Nanobody variants against an S1 motif domain-containing protein

The target was an S1 motif domain-containing protein from an unclassified Synechococcus.

Target sequence: MARKNRRKIRGTDGDDELIGTKKKNKLYGYDGDDVIDGGAGGKNKAWGGNGADTFVTRDSKGYLKIMDFEVGRDLIEFCGCASTRIEMRGDNAWILKGSTVKAVVVGVDESDLTMDFANGIIF

Starting nanobody, numbered sequentially along the chain: EVQLVESGGRLVRTGGSLRLSCAASGLTFGMYYMSWFRQAPGKEREVVADISLLGENTWHADFVKGRFTISRDNAKNTVYLQMNSLKPEDTAVYYCARRKSHDPGEYDHWGQGTQVTVSS

Modelled complex:
Amino acid sequence: MARKNRRKIRGTDGDDELIGTKKKNKLYGYDGDDVIDGGAGGKNKAWGGNGADTFVTRDSKGYLKIMDFEVGRDLIEFCGCASTRIEMRGDNAWILKGSTVKAVVVGVDESDLTMDFANGIIF
Amino acid sequence: EVQLVESGGRLVRTGGSLRLSCAASGLTFGMYYMSWFRQAPGKEREVVADISLLGENTWHADFVKGRFTISRDNAKNTVYLQMNSLKPEDTAVYYCARRKSHDPGEYDHWGQGTQVTVSS
Repeated sequence: MARKNRRKIRGTDGDDELIGTKKKNKLYGYDGDDVIDGGAGGKNKAWGGNGADTFVTRDSKGYLKIMDFEVGRDLIEFCGCASTRIEMRGDNAWILKGSTVKAVVVGVDESDLTMDFANGIIF
Repeated sequence: EVQLVESGGRLVRTGGSLRLSCAASGLTFGMYYMSWFRQAPGKEREVVADISLLGENTWHADFVKGRFTISRDNAKNTVYLQMNSLKPEDTAVYYCARRKSHDPGEYDHWGQGTQVTVSS
């Protein structure tokens, strides 16, 4: 029987690199300092879990919906491009490059996020 | 076990070009920022360039800006330093190093270095 797990990508309780497929993925970091990259495709959901996690945006069509971002602990990596901005839609912070969605930070207000264009990180 | 191995250092003339490579072992290369450092005789080690996890964000020290370019190929676990318009002042041992995104300035592994010598 083929395993159905190719849409769910699970780390361990250690530091993991999770890279999504061309399909929509759910990525679970668990414990540890994880790097979570949704890959080239799809609208992905990501849970960093405990630890200092890095959520990677790509210069591509897909994006990450970050379900458990920890302000003051986690990072989002982006291109550092001047066209990048944060826009509140409901209770969620939407990270946009021009008109394209790069990430959605669930339940986090934009006033709690800082964009560092020189280093290409949001924290 | 993590190993970083630099290569490509050699003797070149002023105005010449050189490309350094740093090969990393392990499956976690994409979890680390990579940096190039250099140390000239009698001087302190100094950062030359830094590159983010996917290579989409880079930084270069002012003394090499416009002349050196850091890049990476995560499929090959390799970081590069393209060095153009070389000057005698660029003579040094060049090292690659890695750090986590959250730990700027805290490098946990270093290569053994590769010697670059720029002659008049």

All structures were predicted, and the changes in binding were computed from them rather than measured.

The first mutant carried H102A in the nanobody's CDR3. The histidine had rested against target residues A52, D53, T54 and L75 and hydrogen-bonded to the backbone of D53 and R73. The mutation was computed to be strongly unfavorable. No reliable binding geometry emerged, probably because a methyl group could replace neither the ring's packing nor its hydrogen bonds. The starting design remained the current lead.

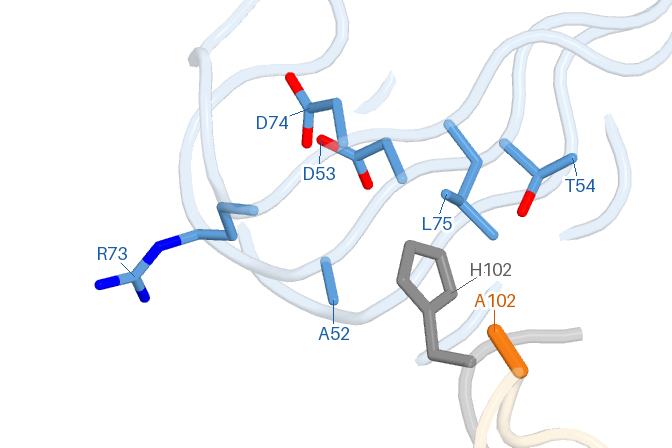
H102A overlaid on the earlier design's pose, with the old side chain in gray, the new one in orange, and target residues including A52, D53, T54, R73 and L75 in blue. Throughout, dashed lines are the polar contacts of just the one model drawn; the text follows the consensus of the predictions, so the two can differ.

In CDR1, M31D replaced a methionine that lay against the target's D15, D16, E17 and V35. This change was computed to be highly unfavorable, and the complex could not be modelled with confidence. Aspartate would have brought a negative charge to an already acidic patch while giving up nonpolar contact with V35.

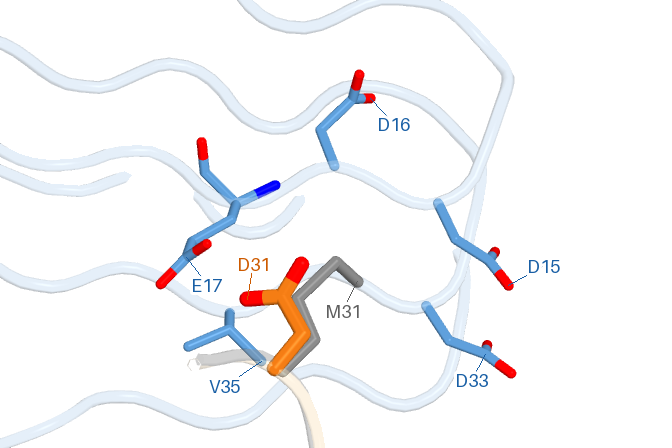
M31D superimposed on the earlier pose, with target residues D15, D16, E17, D33 and V35.

The CDR2 mutation S52N lengthened a side chain that hydrogen-bonded to target E77. It was computed to be favorable, and the mutant became the current lead. Asparagine kept the hydrogen bond and also packed against the glutamate, suggesting that a somewhat larger polar group filled this space better.

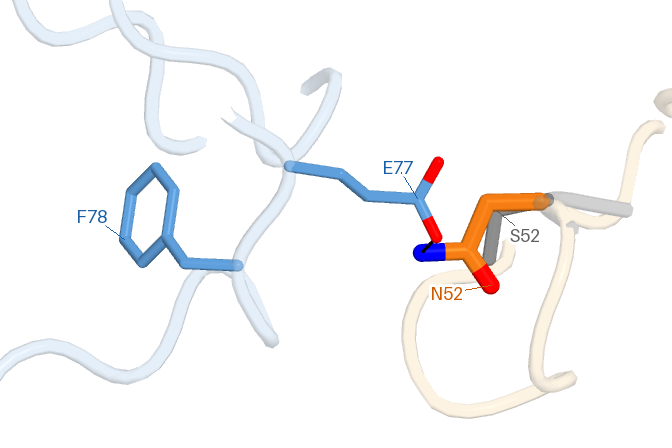
S52N beside target residues E77 and F78.

L54S, also in CDR2, put serine in place of a leucine that contacted target V56 and R58 in the current lead. The computed effect was strongly unfavorable, with no dependable placement of the nanobody. A small hydroxyl-bearing side chain was probably a poor cover for the valine and the aliphatic stem of the arginine.

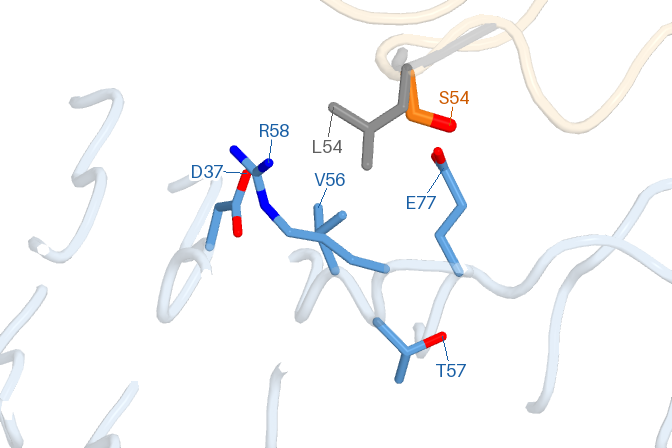
L54S overlaid on the earlier pose, with target residues including V56, R58 and E77.

M31N exchanged the CDR1 methionine, which touched target D15, D16, E17 and V35, for a neutral amide. It was computed to be very unfavorable and yielded no trustworthy complex. Since asparagine shared the fate of aspartate, charge repulsion alone could not account for both results. The loss of methionine's long, flexible, nonpolar chain was the likelier common cause.

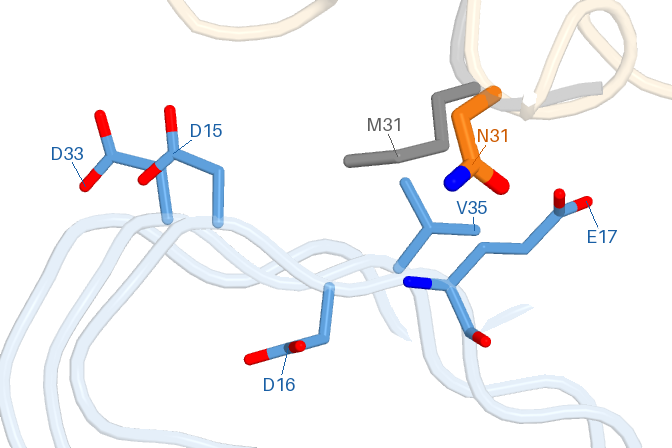
M31N placed on the earlier pose, near target residues D15, D16, E17 and V35.

Y33A removed the ring of a CDR1 tyrosine that, in the current lead, hydrogen-bonded to target E77. The substitution was computed to be strongly unfavorable, and the binding mode became uncertain. Alanine had no means of making that bond, which may have helped position the nanobody around the glutamate.

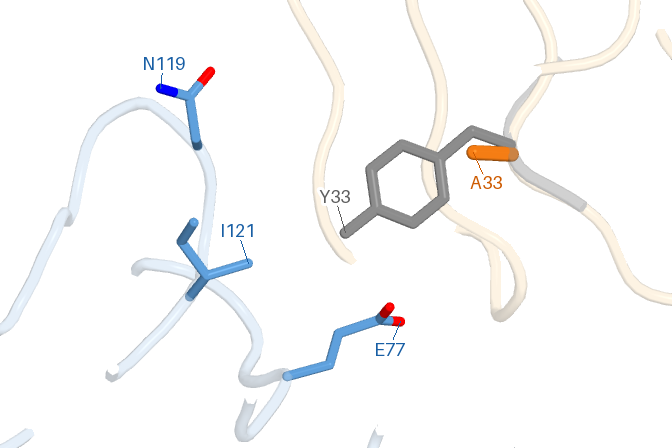
Y33A superimposed on the earlier pose, with target residues E77, N119 and I121.

With Y33W, the same tyrosine, a partner of target E77, gave way to a larger aromatic residue. The computed outcome was highly unfavorable, and no convincing complex was predicted. Aromatic character was evidently not enough. Together with the alanine result, this suggested a need for tyrosine's particular shape and the placement of its hydroxyl.

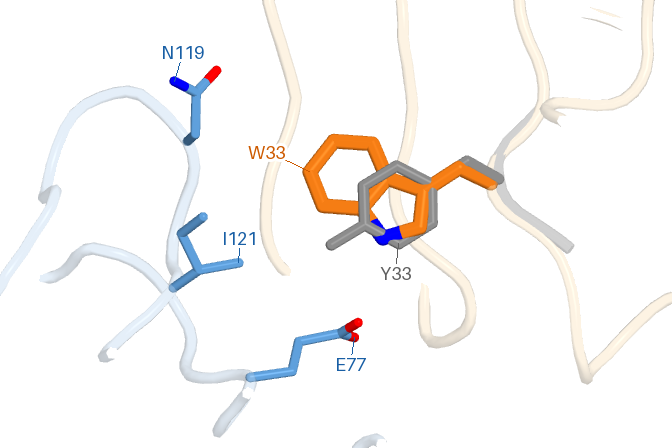
Y33W overlaid on the earlier pose, beside target residues E77, N119 and I121.

L53H altered a CDR2 leucine that packed against target V35 and E77 while its backbone hydrogen-bonded to E77. This mutation was computed to be strongly unfavorable, leaving the nanobody without a well-defined position. Histidine could in principle have kept the backbone bond, so the trouble more likely lay in setting a flat, polar ring where an aliphatic group had met V35.

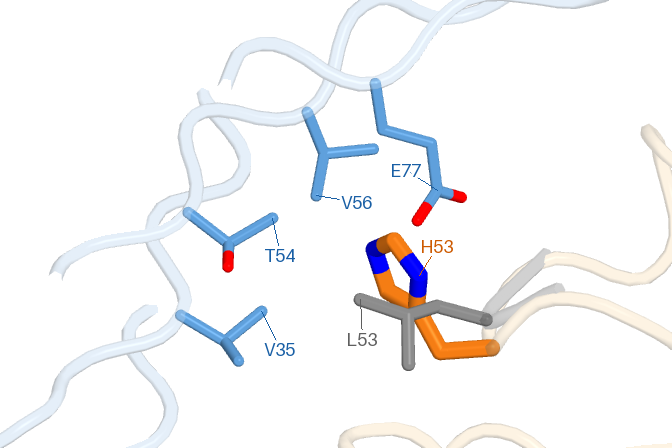
L53H placed on the earlier pose, with target residues V35, T54, V56 and E77.

In H102P, proline replaced the CDR3 histidine that contacted target A52, D53, T54 and L75 and bonded to the backbone of D53 and R73. The change was computed to be very unfavorable, and the predicted arrangement was unreliable. Like alanine, proline lacked the reach and polar atoms of the imidazole, and it may also have distorted the loop.

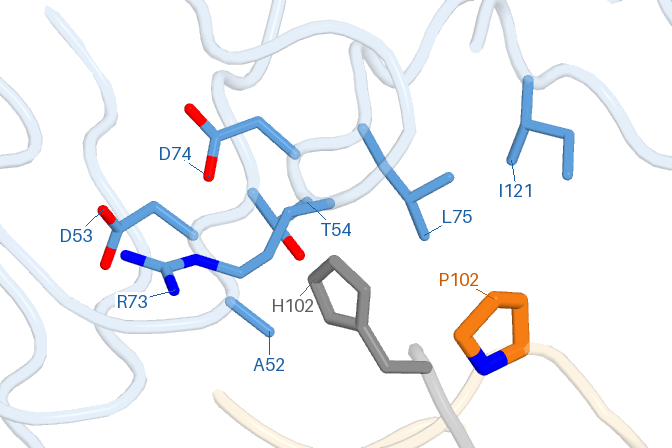
H102P superimposed on the earlier pose, among target residues including A52, D53, T54, R73 and L75.

L54V shortened the CDR2 leucine lying against target V56 and R58. The mutation was computed to be favorable and joined S52N in the current lead. Valine touched the same residues, while the nanobody's H102 lost its hydrogen bond to the target D53 backbone, so the contacts did not explain the gain. Considered alongside serine, the result suggested that this position needed a nonpolar group and that a compact one fitted best.

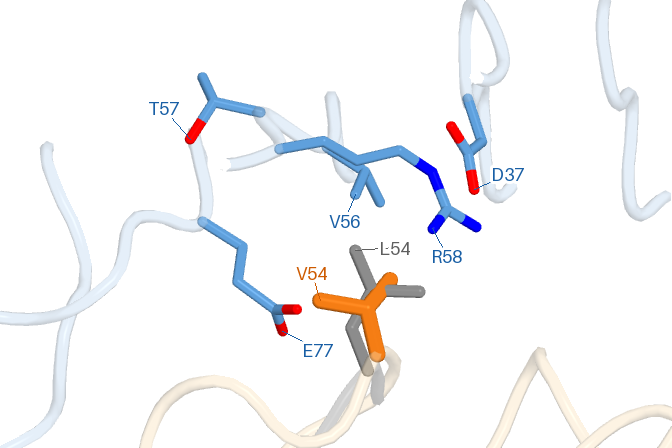
L54V with target residues D37, V56, T57, R58 and E77.

In CDR3, S101P replaced a serine that sat against target T54. The computed change was favorable, and it too was carried into the current lead. Proline only grazed target T54 and L75, making better packing an unlikely explanation. Its restricted backbone may instead have steadied the loop next to the nanobody's H102.

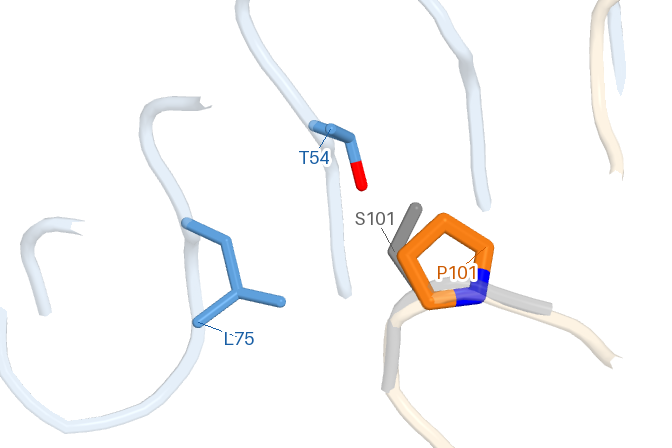
S101P beside target residues T54 and L75.

N52K introduced a positive charge at the CDR2 asparagine that both packed against and hydrogen-bonded to target E77. It was computed to be strongly unfavorable, so asparagine stayed. Lysine still touched E77 but hydrogen-bonded to the backbone of target N119 instead. Nanobody N57 gained bonds to target E77 and the F78 backbone, whereas nanobody V54 lost contact with target R58, and nanobody E56 with target R58 and C79. The long side chain seemed to overshoot the glutamate and unsettle the rest of CDR2.

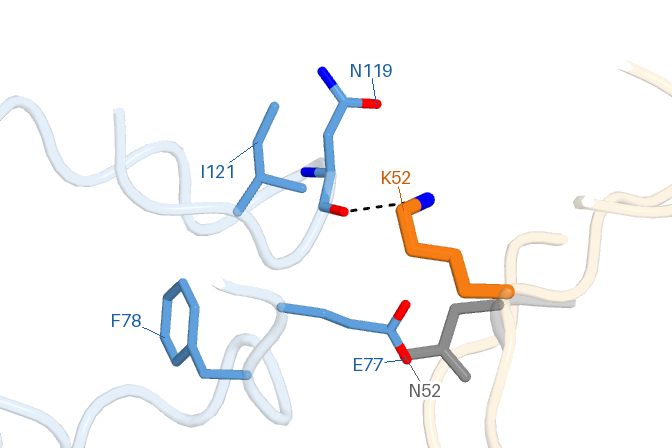
N52K with target residues E77, F78, N119 and I121.

H102F substituted a benzene ring for the CDR3 imidazole, which now lay against target A52, D53, T54 and L75 and bonded to the R73 backbone. The result was computed to be unfavorable, though less severely than with alanine or proline. Phenylalanine retained contact with A52, D53 and L75 but lost T54 and the hydrogen bond. A ring apparently did part of histidine's job, with the rest depending on its polar nitrogens.

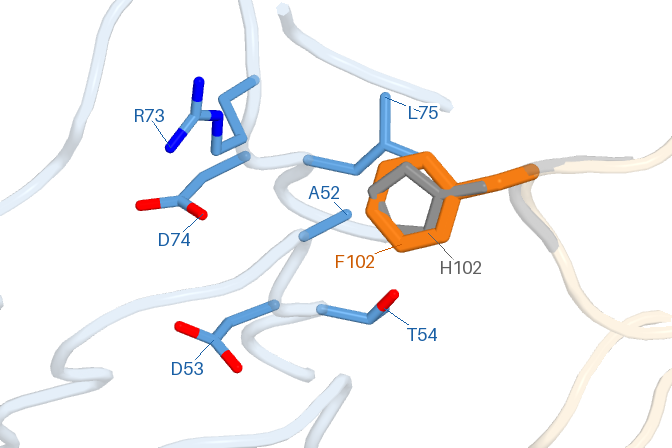
H102F among target residues A52, D53, T54, R73, D74 and L75.

L27E changed a CDR1 leucine that had no persistent contact with the target. The effect was computed to be essentially neutral, and the current lead kept its leucine. Glutamate merely brushed target E17, consistent with a position too peripheral for the added charge to matter much.

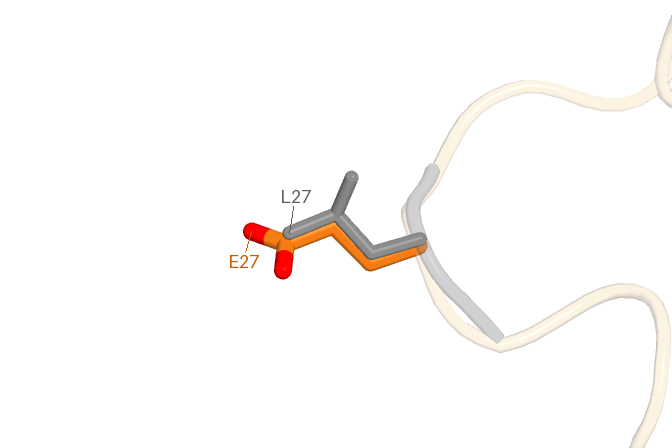
L27E, with no target residue near enough to be shown.

G30L added a side chain to a CDR1 glycine that made only glancing contact with target E17 and V35. This was computed to be unfavorable and was not retained. Leucine packed against E17, so the added contact did not account for the decline. The loop may have depended on glycine's backbone freedom, or leucine may have shielded the carboxylate from water without offering it a partner.

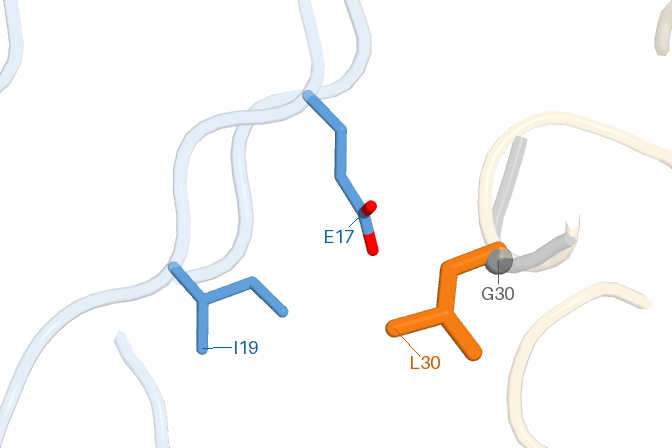
G30L near target residues E17 and I19.

E56Y replaced a CDR2 glutamate that touched target R58, D59 and C79 and hydrogen-bonded to the D59 backbone. The mutation was computed to be unfavorable, leaving the current lead unchanged. Tyrosine spread over target T57, R58, D59, F78 and C79 but gave up the hydrogen bond. The nanobody's V54 also lost its contact with target R58 and its backbone bond to target E77. The broader footprint probably failed to repay these losses, or the removal of a negative charge near the arginine.

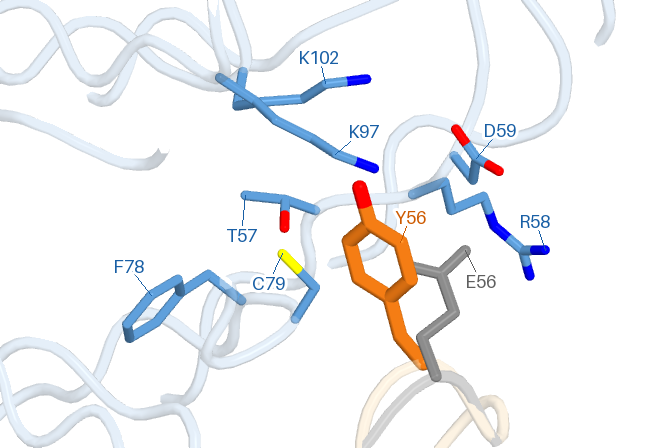
E56Y with target residues including T57, R58, D59, F78 and C79.

The best design of the series combined S52N, L54V and S101P. Its interface was predicted with confidence, and its binding was computed to be far more favorable than that of the starting nanobody.

Final sequence: EVQLVESGGRLVRTGGSLRLSCAASGLTFGMYYMSWFRQAPGKEREVVADINLVGENTWHADFVKGRFTISRDNAKNTVYLQMNSLKPEDTAVYYCARRKPHDPGEYDHWGQGTQVTVSS

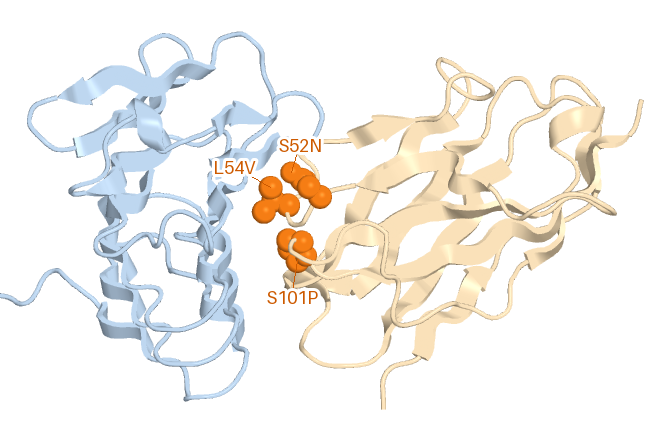
The whole final complex, with the target in pale blue, the nanobody in pale orange, and the side chains that differ from the start as orange spheres.

Overall, the predictions favored a binder that surrounded target E77 with neutral hydrogen-bond donors: the side chains of nanobody Y33 and N52 and the backbone of L53 and V54. Beside these they favored aliphatic packing, with methionine at binder position 31 against target D15 to E17 and V35, leucine at 53 against V35, and valine at 54 against V56 and R58. In CDR3 they preferred proline at 101 and histidine at 102, whose ring both packed near target L75 and bonded to the target backbone. Nanobody E56 supplied another bond to that backbone, and nanobody K100 formed a salt bridge with target D15, although no mutant tested its importance.

The predictions disfavored the polar replacements tried at binder positions 31, 53 and 54, every replacement tried for Y33 and H102, and added bulk at 30 and 56. They also disfavored lysine at 52 despite the acidic partner nearby. On this surface, a side chain of suitable length and hydrogen-bonding geometry appeared to count for more than an opposite charge or a wider area of contact.